# Reading the interface of a minibinder against Cro protein

The target, Cro protein: MVMARSEIEVGELYMILKDRKKLASIMIVQEISQRELARAAGWRSHSYMGRLLRGEAKSLDAEAAVRIAHRLGLPLEHLFLTVVSEKTGSDVRSSDTTSNRVVA

The starting 90-residue minibinder: NNFSKKEKEVIRQLEKAIAKSTGEKRRNLQRALKAIKEGGEELSKKYKHQSSAGLAYILALLISDPGISPRKRRKFLDLLLRILKIIKEE

Structure prediction before any mutation:
Amino acid sequence: MVMARSEIEVGELYMILKDRKKLASIMIVQEISQRELARAAGWRSHSYMGRLLRGEAKSLDAEAAVRIAHRLGLPLEHLFLTVVSEKTGSDVRSSDTTSNRVVA
Amino acid sequence: NNFSKKEKEVIRQLEKAIAKSTGEKRRNLQRALKAIKEGGEELSKKYKHQSSAGLAYILALLISDPGISPRKRRKFLDLLLRILKIIKEE
Repeated sequence: MVMARSEIEVGELYMILKDRKKLASIMIVQEISQRELARAAGWRSHSYMGRLLRGEAKSLDAEAAVRIAHRLGLPLEHLFLTVVSEKTGSDVRSSDTTSNRVVA
Repeated sequence: NNFSKKEKEVIRQLEKAIAKSTGEKRRNLQRALKAIKEGGEELSKKYKHQSSAGLAYILALLISDPGISPRKRRKFLDLLLRILKIIKEE
């Protein structure tokens, strides 16, 4: 979703950060910087991590979410919700003009 | 069954992860393996709260969907392999 703008959106899999304040608190307790956690996520810069922590973004790709949870030593479900868009004739884009990717 | 090279690698990595796991993690990985080999149940929205092993099972269901495009299947196979490597380290 936010990560890739693939041409076909059917059956997309992505993660939503459940609670940015909880994530921030964990980072403080573990003394992990935005840069370090972004690096663990596989991101070249910490800019997107900052957006997540400020609530300006909520979604991320599944690999990044798994890597973040792994780096923090936490179960994936403690931090993230899994979202799968189903192909049932009512794909995500048919619901609203903003349903197509609002790219970060 | 005639599995592609990448599907065989996924199966191999799943078997390795299962061997090192117990409890619910093991059960989810076993479900993932079954879905890859035999096909799986229809995906439902109630899979929102998933462990990393549960996510692997969801990926296996997506990969096994008869309607999936070859490009999307390859993307999900690659993702599943990357996730399995992380889960194995846990």

The site spans target strands, helices and loops. Binder L55, L59 and F76 gather around target L13, and binder K48 makes a backbone hydrogen bond with target T82. On binder helix 4, L79 and R82 meet target E63, I83 meets target V66, and I86 lies against target V66, R67 and H70.

Every structure and binding outcome here is a computational prediction, not a measurement. Each step alters the template, the best design so far, and only improvements carry forward.

## Step 1

Q: How does K72M affect predicted affinity?

A: It falls sharply. Binder K72 only grazes target V10 and E12, yet methionine leaves no reliable binding mode. Positive charge near acidic E12 may matter.

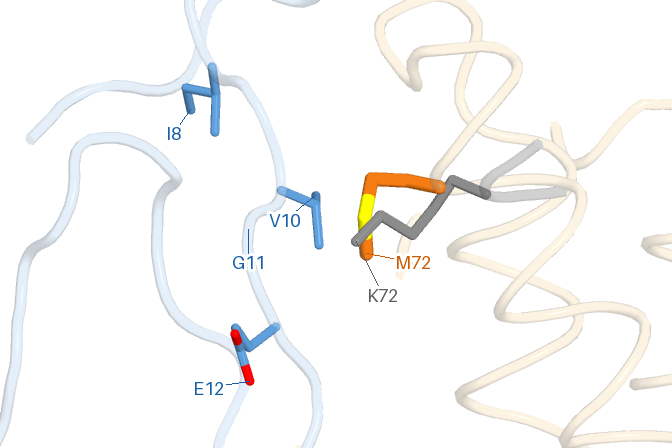
K72M beside target I8, V10, G11 and E12, with the old side chain gray, the new orange and target residues blue. Here and below, any dashes link polar atoms that lie close in one sampled model; some don't hold up in repeat predictions, and the text doesn't count them.

## Step 2

Q: Evaluate K48Y: better binder, worse, or equivalent?

A: Predicted worse. The binder's placement becomes uncertain. Its K48 bonds to target T82 through the backbone, which tyrosine also has, so that contact alone cannot explain the loss.

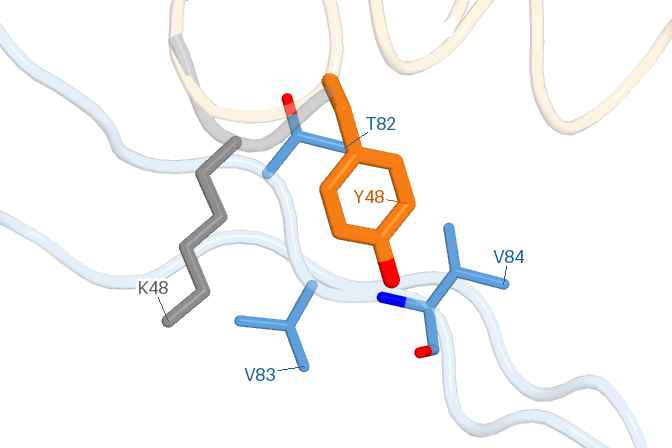
K48Y overlaid on the template's pose, near target T82, V83 and V84.

## Step 3

Q: Would I58Y, R71M and I86R mature affinity?

A: No, predicted affinity erodes badly, and no dependable complex forms. Tyrosine may crowd target L13, T82 and V84, which binder I58 skims, while the new arginine may repel target R67.

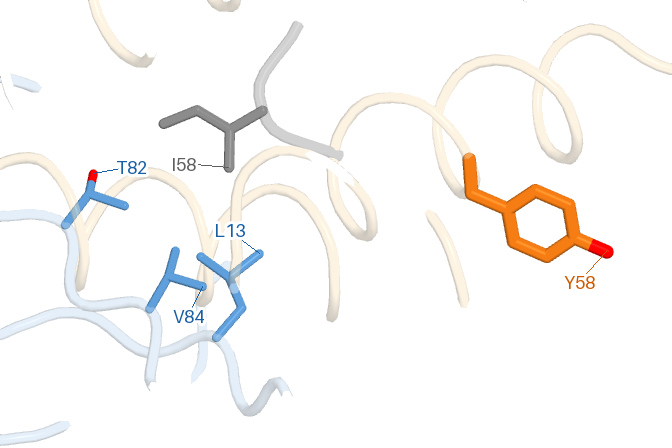
I58Y overlaid on the template's pose, near target L13, T82 and V84.

## Step 4

Q: What do S44V, R71H and I86K do to affinity?

A: Computed affinity drops steeply, and docking is unresolved. Of these binder residues, only I86 has steady target contacts, so positive charge near target R67 is again a suspect.

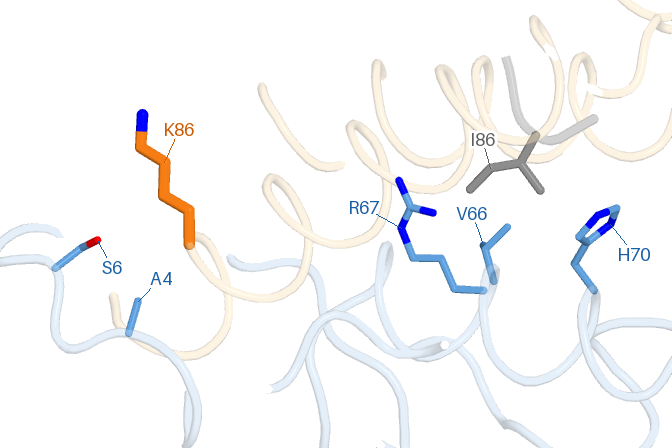
I86K overlaid on the template's pose, near target V66, R67 and H70.

## Step 5

Q: L55M, L62M and F76I: better, worse, or equivalent?

A: Predicted far worse, with no settled placement. All three original side chains touch target L13, binder L62 only lightly. Reshaping them together may spoil the hydrophobic fit.

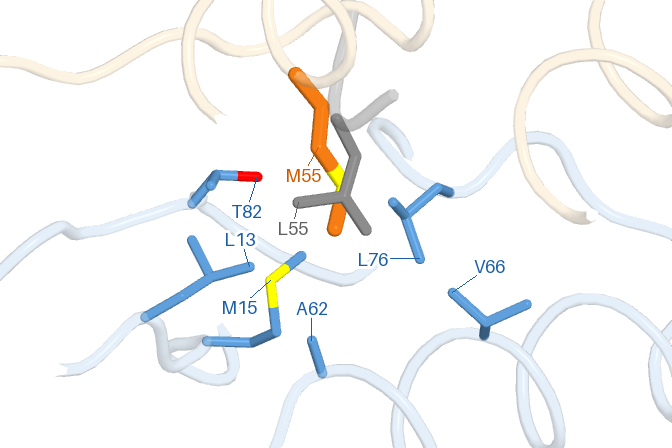
L55M among target L13, M15, L76 and T82.

## Step 6

Q: Are L43P, F76L and L79Q affinity-maturing?

A: Yes, predicted affinity rises greatly, and this becomes the template. Binder positions 43 and 76 withdraw from target V84 and L13 respectively, and Q79 only brushes target A62 and E63. Elsewhere, binder Q50 gains target T82, binder L55 gains target M15 and binder I83 gains target E63, while binder H49 leaves target L81. Polar glutamine may suit acidic E63 better than leucine does, but no change is isolated.

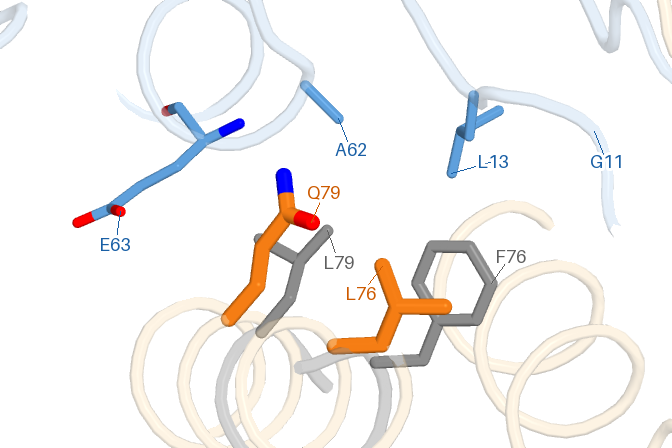
L79Q and F76L with target G11, L13, A62 and E63.

## Step 7

Q: Evaluate the effect of S52N, I68E and I86Y on affinity.

A: No discernible effect is predicted. In a shifted pose, binder Y86 keeps isoleucine's partners and hydrogen-bonds to target R67, but position 68 loses target V10 and binder I83 loses target E63. Gains and losses may cancel.

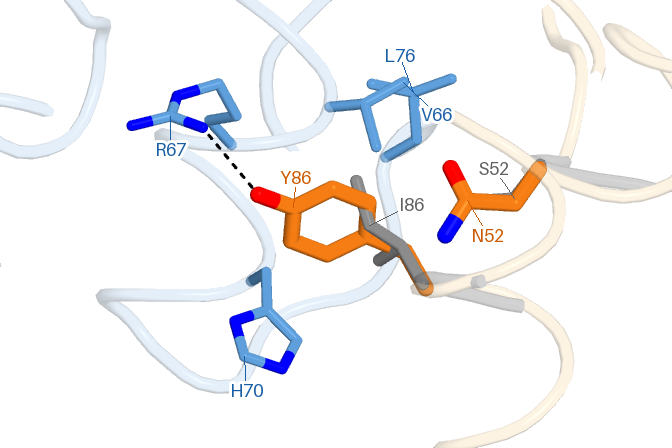
I86Y and S52N near target V66, R67, H70 and L76, with the template overlaid on the new pose.

## Step 8

Q: I58V, L59P and I86V: better, worse, or equivalent?

A: Much worse in the model, with no trustworthy docking. Binder I58 and L59 both rest against target L13. Proline probably disrupts helix 3, and the valines offer less hydrophobic surface.

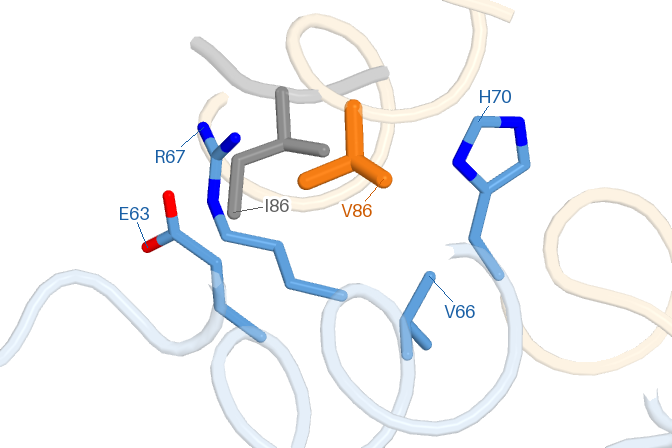
I86V beside target E63, V66, R67 and H70.

## Step 9

Q: Would G67E count as affinity-maturing?

A: No, expected affinity erodes severely. Binder G67 lies lightly against target I8 and V10. Glutamate instead grazes target K87, and binder I68 loses target V10, suggesting that the charge draws the loop away.

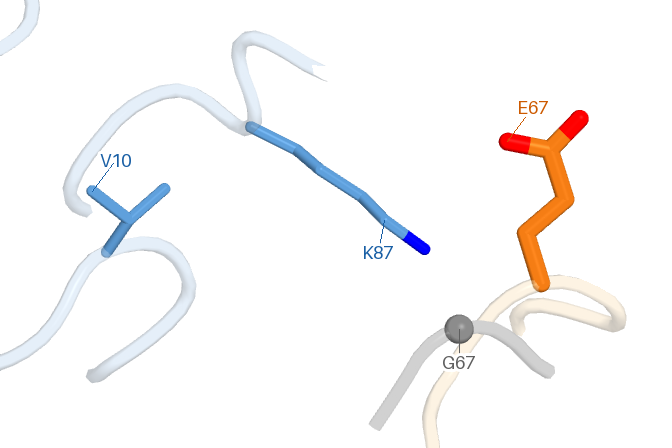
G67E with target V10 and K87.

## Step 10

Q: How does Q50R affect affinity?

A: Predicted affinity decreases sharply. Arginine trades target T82 for a salt bridge with target E77 and a backbone bond with target L76. The binder shifts, gaining other contacts but losing its K48 backbone bond and its hold on target H70. Those anchors appear to be worth more.

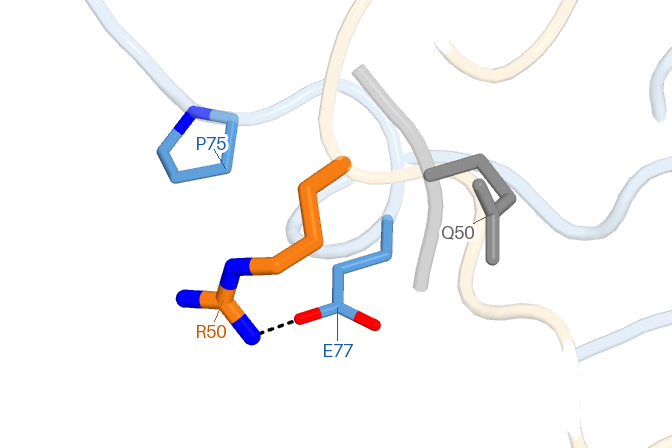
Q50R near target P75 and E77, with the template overlaid on the new pose.

## Step 11

Q: Evaluate G67F: better binder, worse, or equivalent?

A: Predicted equivalent, so glycine stays. Phenylalanine makes no lasting target contact. Since bulk is tolerated here, glutamate's penalty more likely comes from charge.

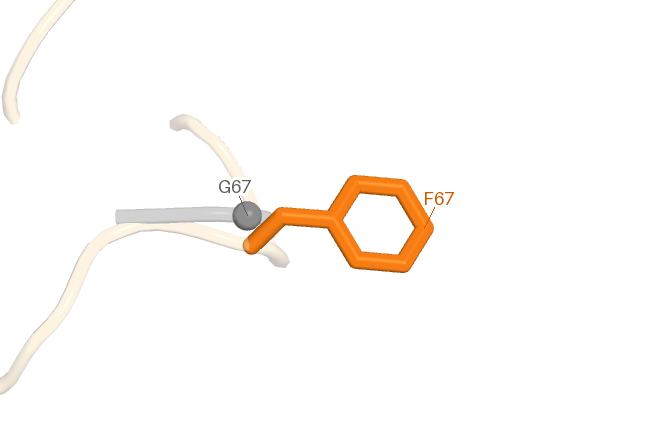
G67F, with the template overlaid on the new pose and no target residue close enough to draw.

## Step 12

Q: Do K48Y, L59I and L62K mature affinity?

A: No, computed affinity falls steeply. Binder I59 still meets target L13, but the pose moves: binder Y48 loses the bond to target T82, and position 62 swaps target V10 for V84. Binder Q50, I68 and E89 also lose contacts, so the damage looks widespread.

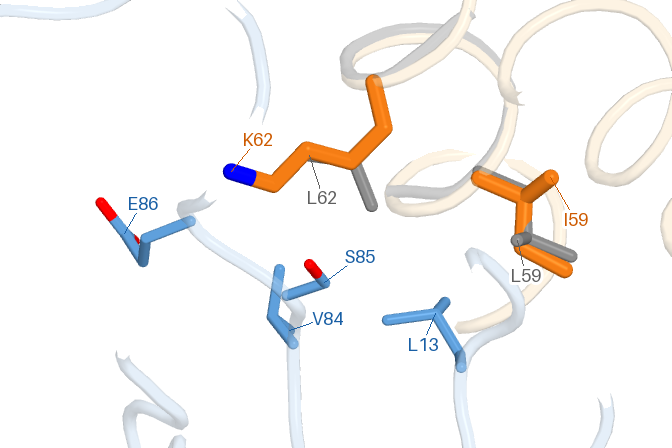
L62K and L59I near target L13 and V84, with the template overlaid on the new pose.

## Step 13

Q: What does K72F do to affinity?

A: Modelled affinity decreases. The ring presses against target G11 and E12, which lysine only skims, but binder Q50, I68 and E89 lose target T82, V10 and H70 respectively. As with methionine, the missing charge may be responsible.

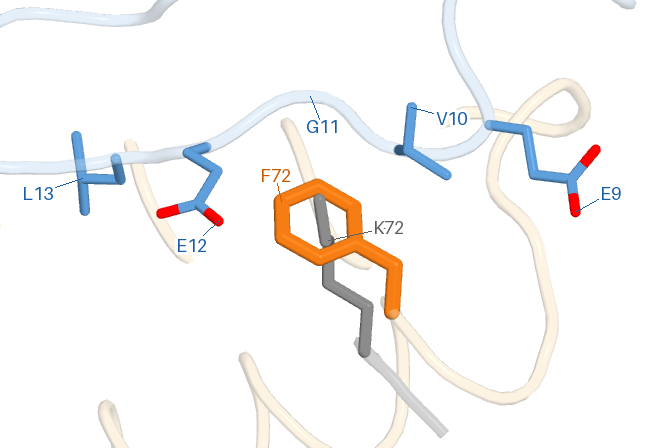
K72F beside target V10, G11 and E12.

## Step 14

Q: Y47N: better binder, worse, or equivalent?

A: Predicted far worse, leaving the placement uncertain. Binder Y47 makes only glancing contact with target T82, too little to explain the result.

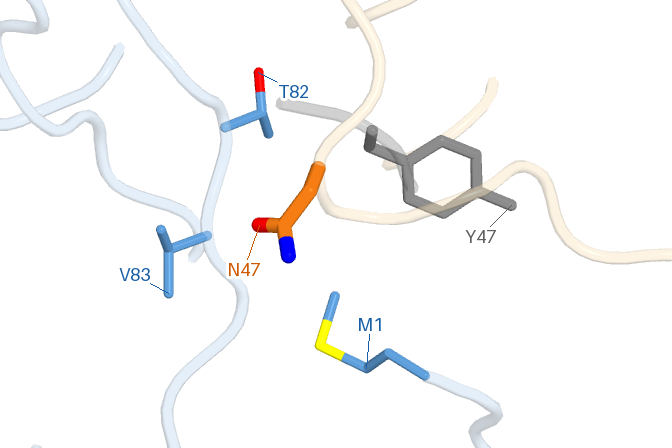
Y47N with target M1, T82 and V83.

## Step 15

Q: Is I68W an affinity-maturing change?

A: No, predicted affinity erodes greatly. Position 68 leaves target V10 for K87, and the shifted binder releases target H70. Tryptophan may be too large for isoleucine's place.

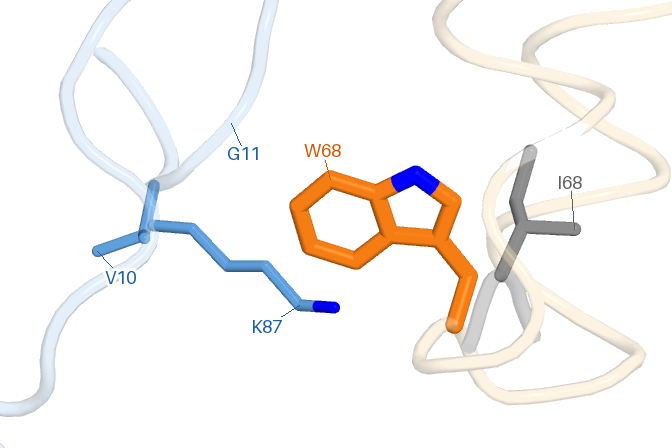
I68W with target V10, G11 and K87.

## Step 16

Q: How do K48V, S52I and I83V affect affinity?

A: Expected affinity plunges, and no clear binding mode remains. Shortening binder I83 may loosen its fit against target A62, E63 and V66, while isoleucine at 52 may crowd target V66 and L76. Position 48, the partner of target T82, changes too, so blame cannot be assigned.

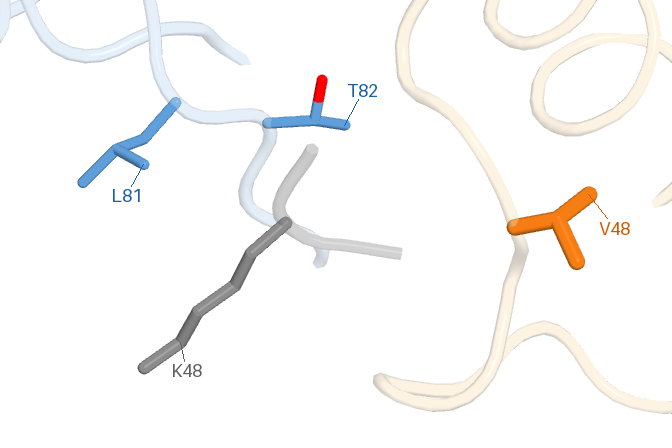
K48V overlaid on the template's pose, near target L81 and T82.

## Step 17

Q: L55V: better binder, worse, or equivalent?

A: Predicted better, and it becomes the template. Valine keeps target M15 and L76 while giving up target L13 and T82, and binder H49 regains target L81. The smaller hydrophobic side chain may let the neighbouring loop settle closer.

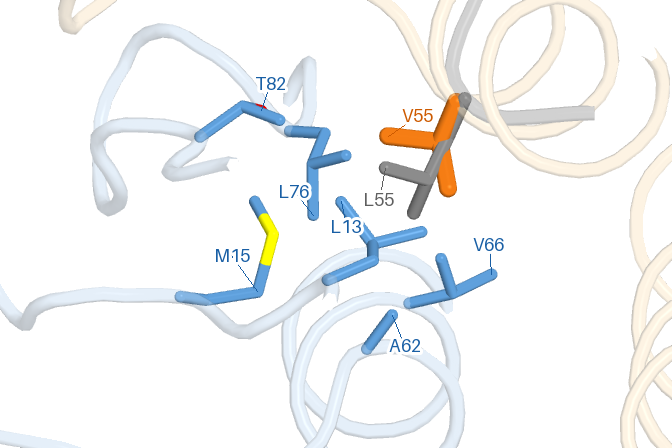
L55V among target L13, M15, L76 and T82.

## Step 18

Q: Would G67S, R82K and I83F mature affinity?

A: No, computed affinity drops heavily. Binder K82 touches target E63 without arginine's salt bridge, and binder F83 loses E63 altogether. Despite gains elsewhere, binder S52, V55 and K72 lose their links to target V66, L76 and E12 respectively. The ring may wedge the helices apart, though it is not tested alone.

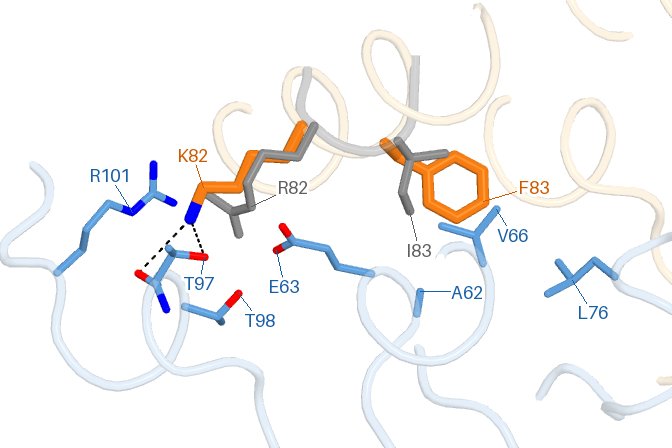
I83F and R82K near target A62, E63 and V66, with the template overlaid on the new pose.

## Step 19

Q: Evaluate the effect of K48L, H49R and L62R on affinity.

A: Predicted affinity decreases greatly. Binder R62 keeps target V10 and adds a salt bridge to target E12, but the pose shifts and binder positions 48 to 50 lose their grip on target L81 and T82. The bridge apparently cannot compensate.

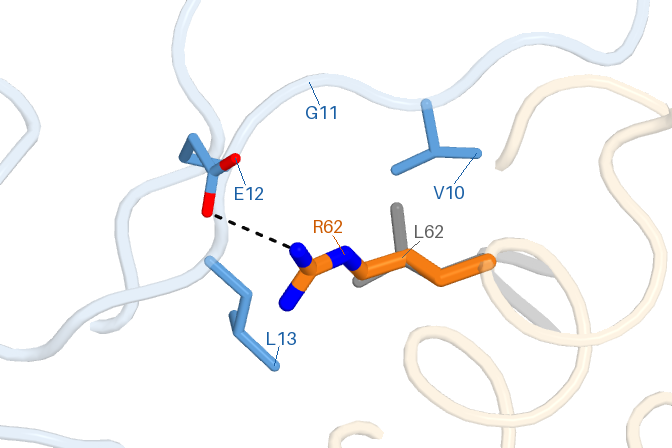
L62R near target V10 and E12, with the template overlaid on the new pose.

## What this target wants

The best design carries L43P, L55V, F76L and L79Q, and is predicted to bind far better than the start, with a confidently modelled interface.

Its sequence: NNFSKKEKEVIRQLEKAIAKSTGEKRRNLQRALKAIKEGGEEPSKKYKHQSSAGVAYILALLISDPGISPRKRRKLLDQLLRILKIIKEE

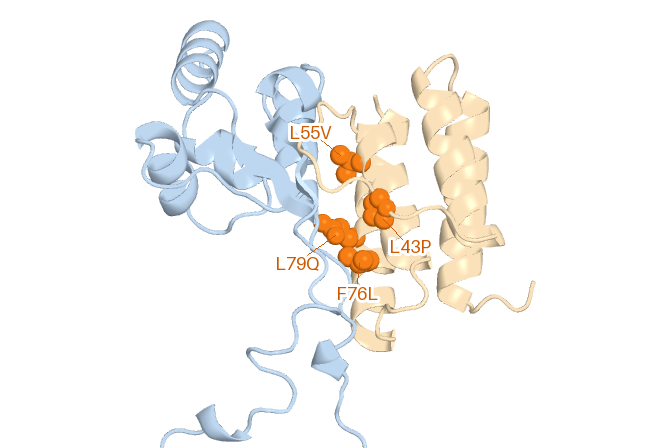
The final complex, target pale blue and binder pale orange, with side chains that differ from the start as orange spheres.

The predictions favor an aliphatic centre: compact binder V55 against target M15 and L76, binder I58 and L59 against target L13, and binder L62 and I68 against target V10. Binder I83 and I86 cover the target helix around V66, and tyrosine appears tolerable at 86.

Around that centre, they favor polar anchors. Binder loop 47 to 50 follows the target strand, with K48 bonded to the backbone of target T82. Basic binder K72 and R82 pair with target E12 and E63 respectively, acidic binder E42 and D65 pair with target K87, and binder E89 hydrogen-bonds to target H70.

On the binder, they disfavor hydrophobic replacements for K72, asparagine at 47, tyrosine at 48, arginine at 50, glutamate at 67 and tryptophan at 68. Positive charge at 86 and proline in helix 3 are suspect, though seen only alongside other changes. Above all, the predictions favor keeping the existing anchors over adding contacts that displace them.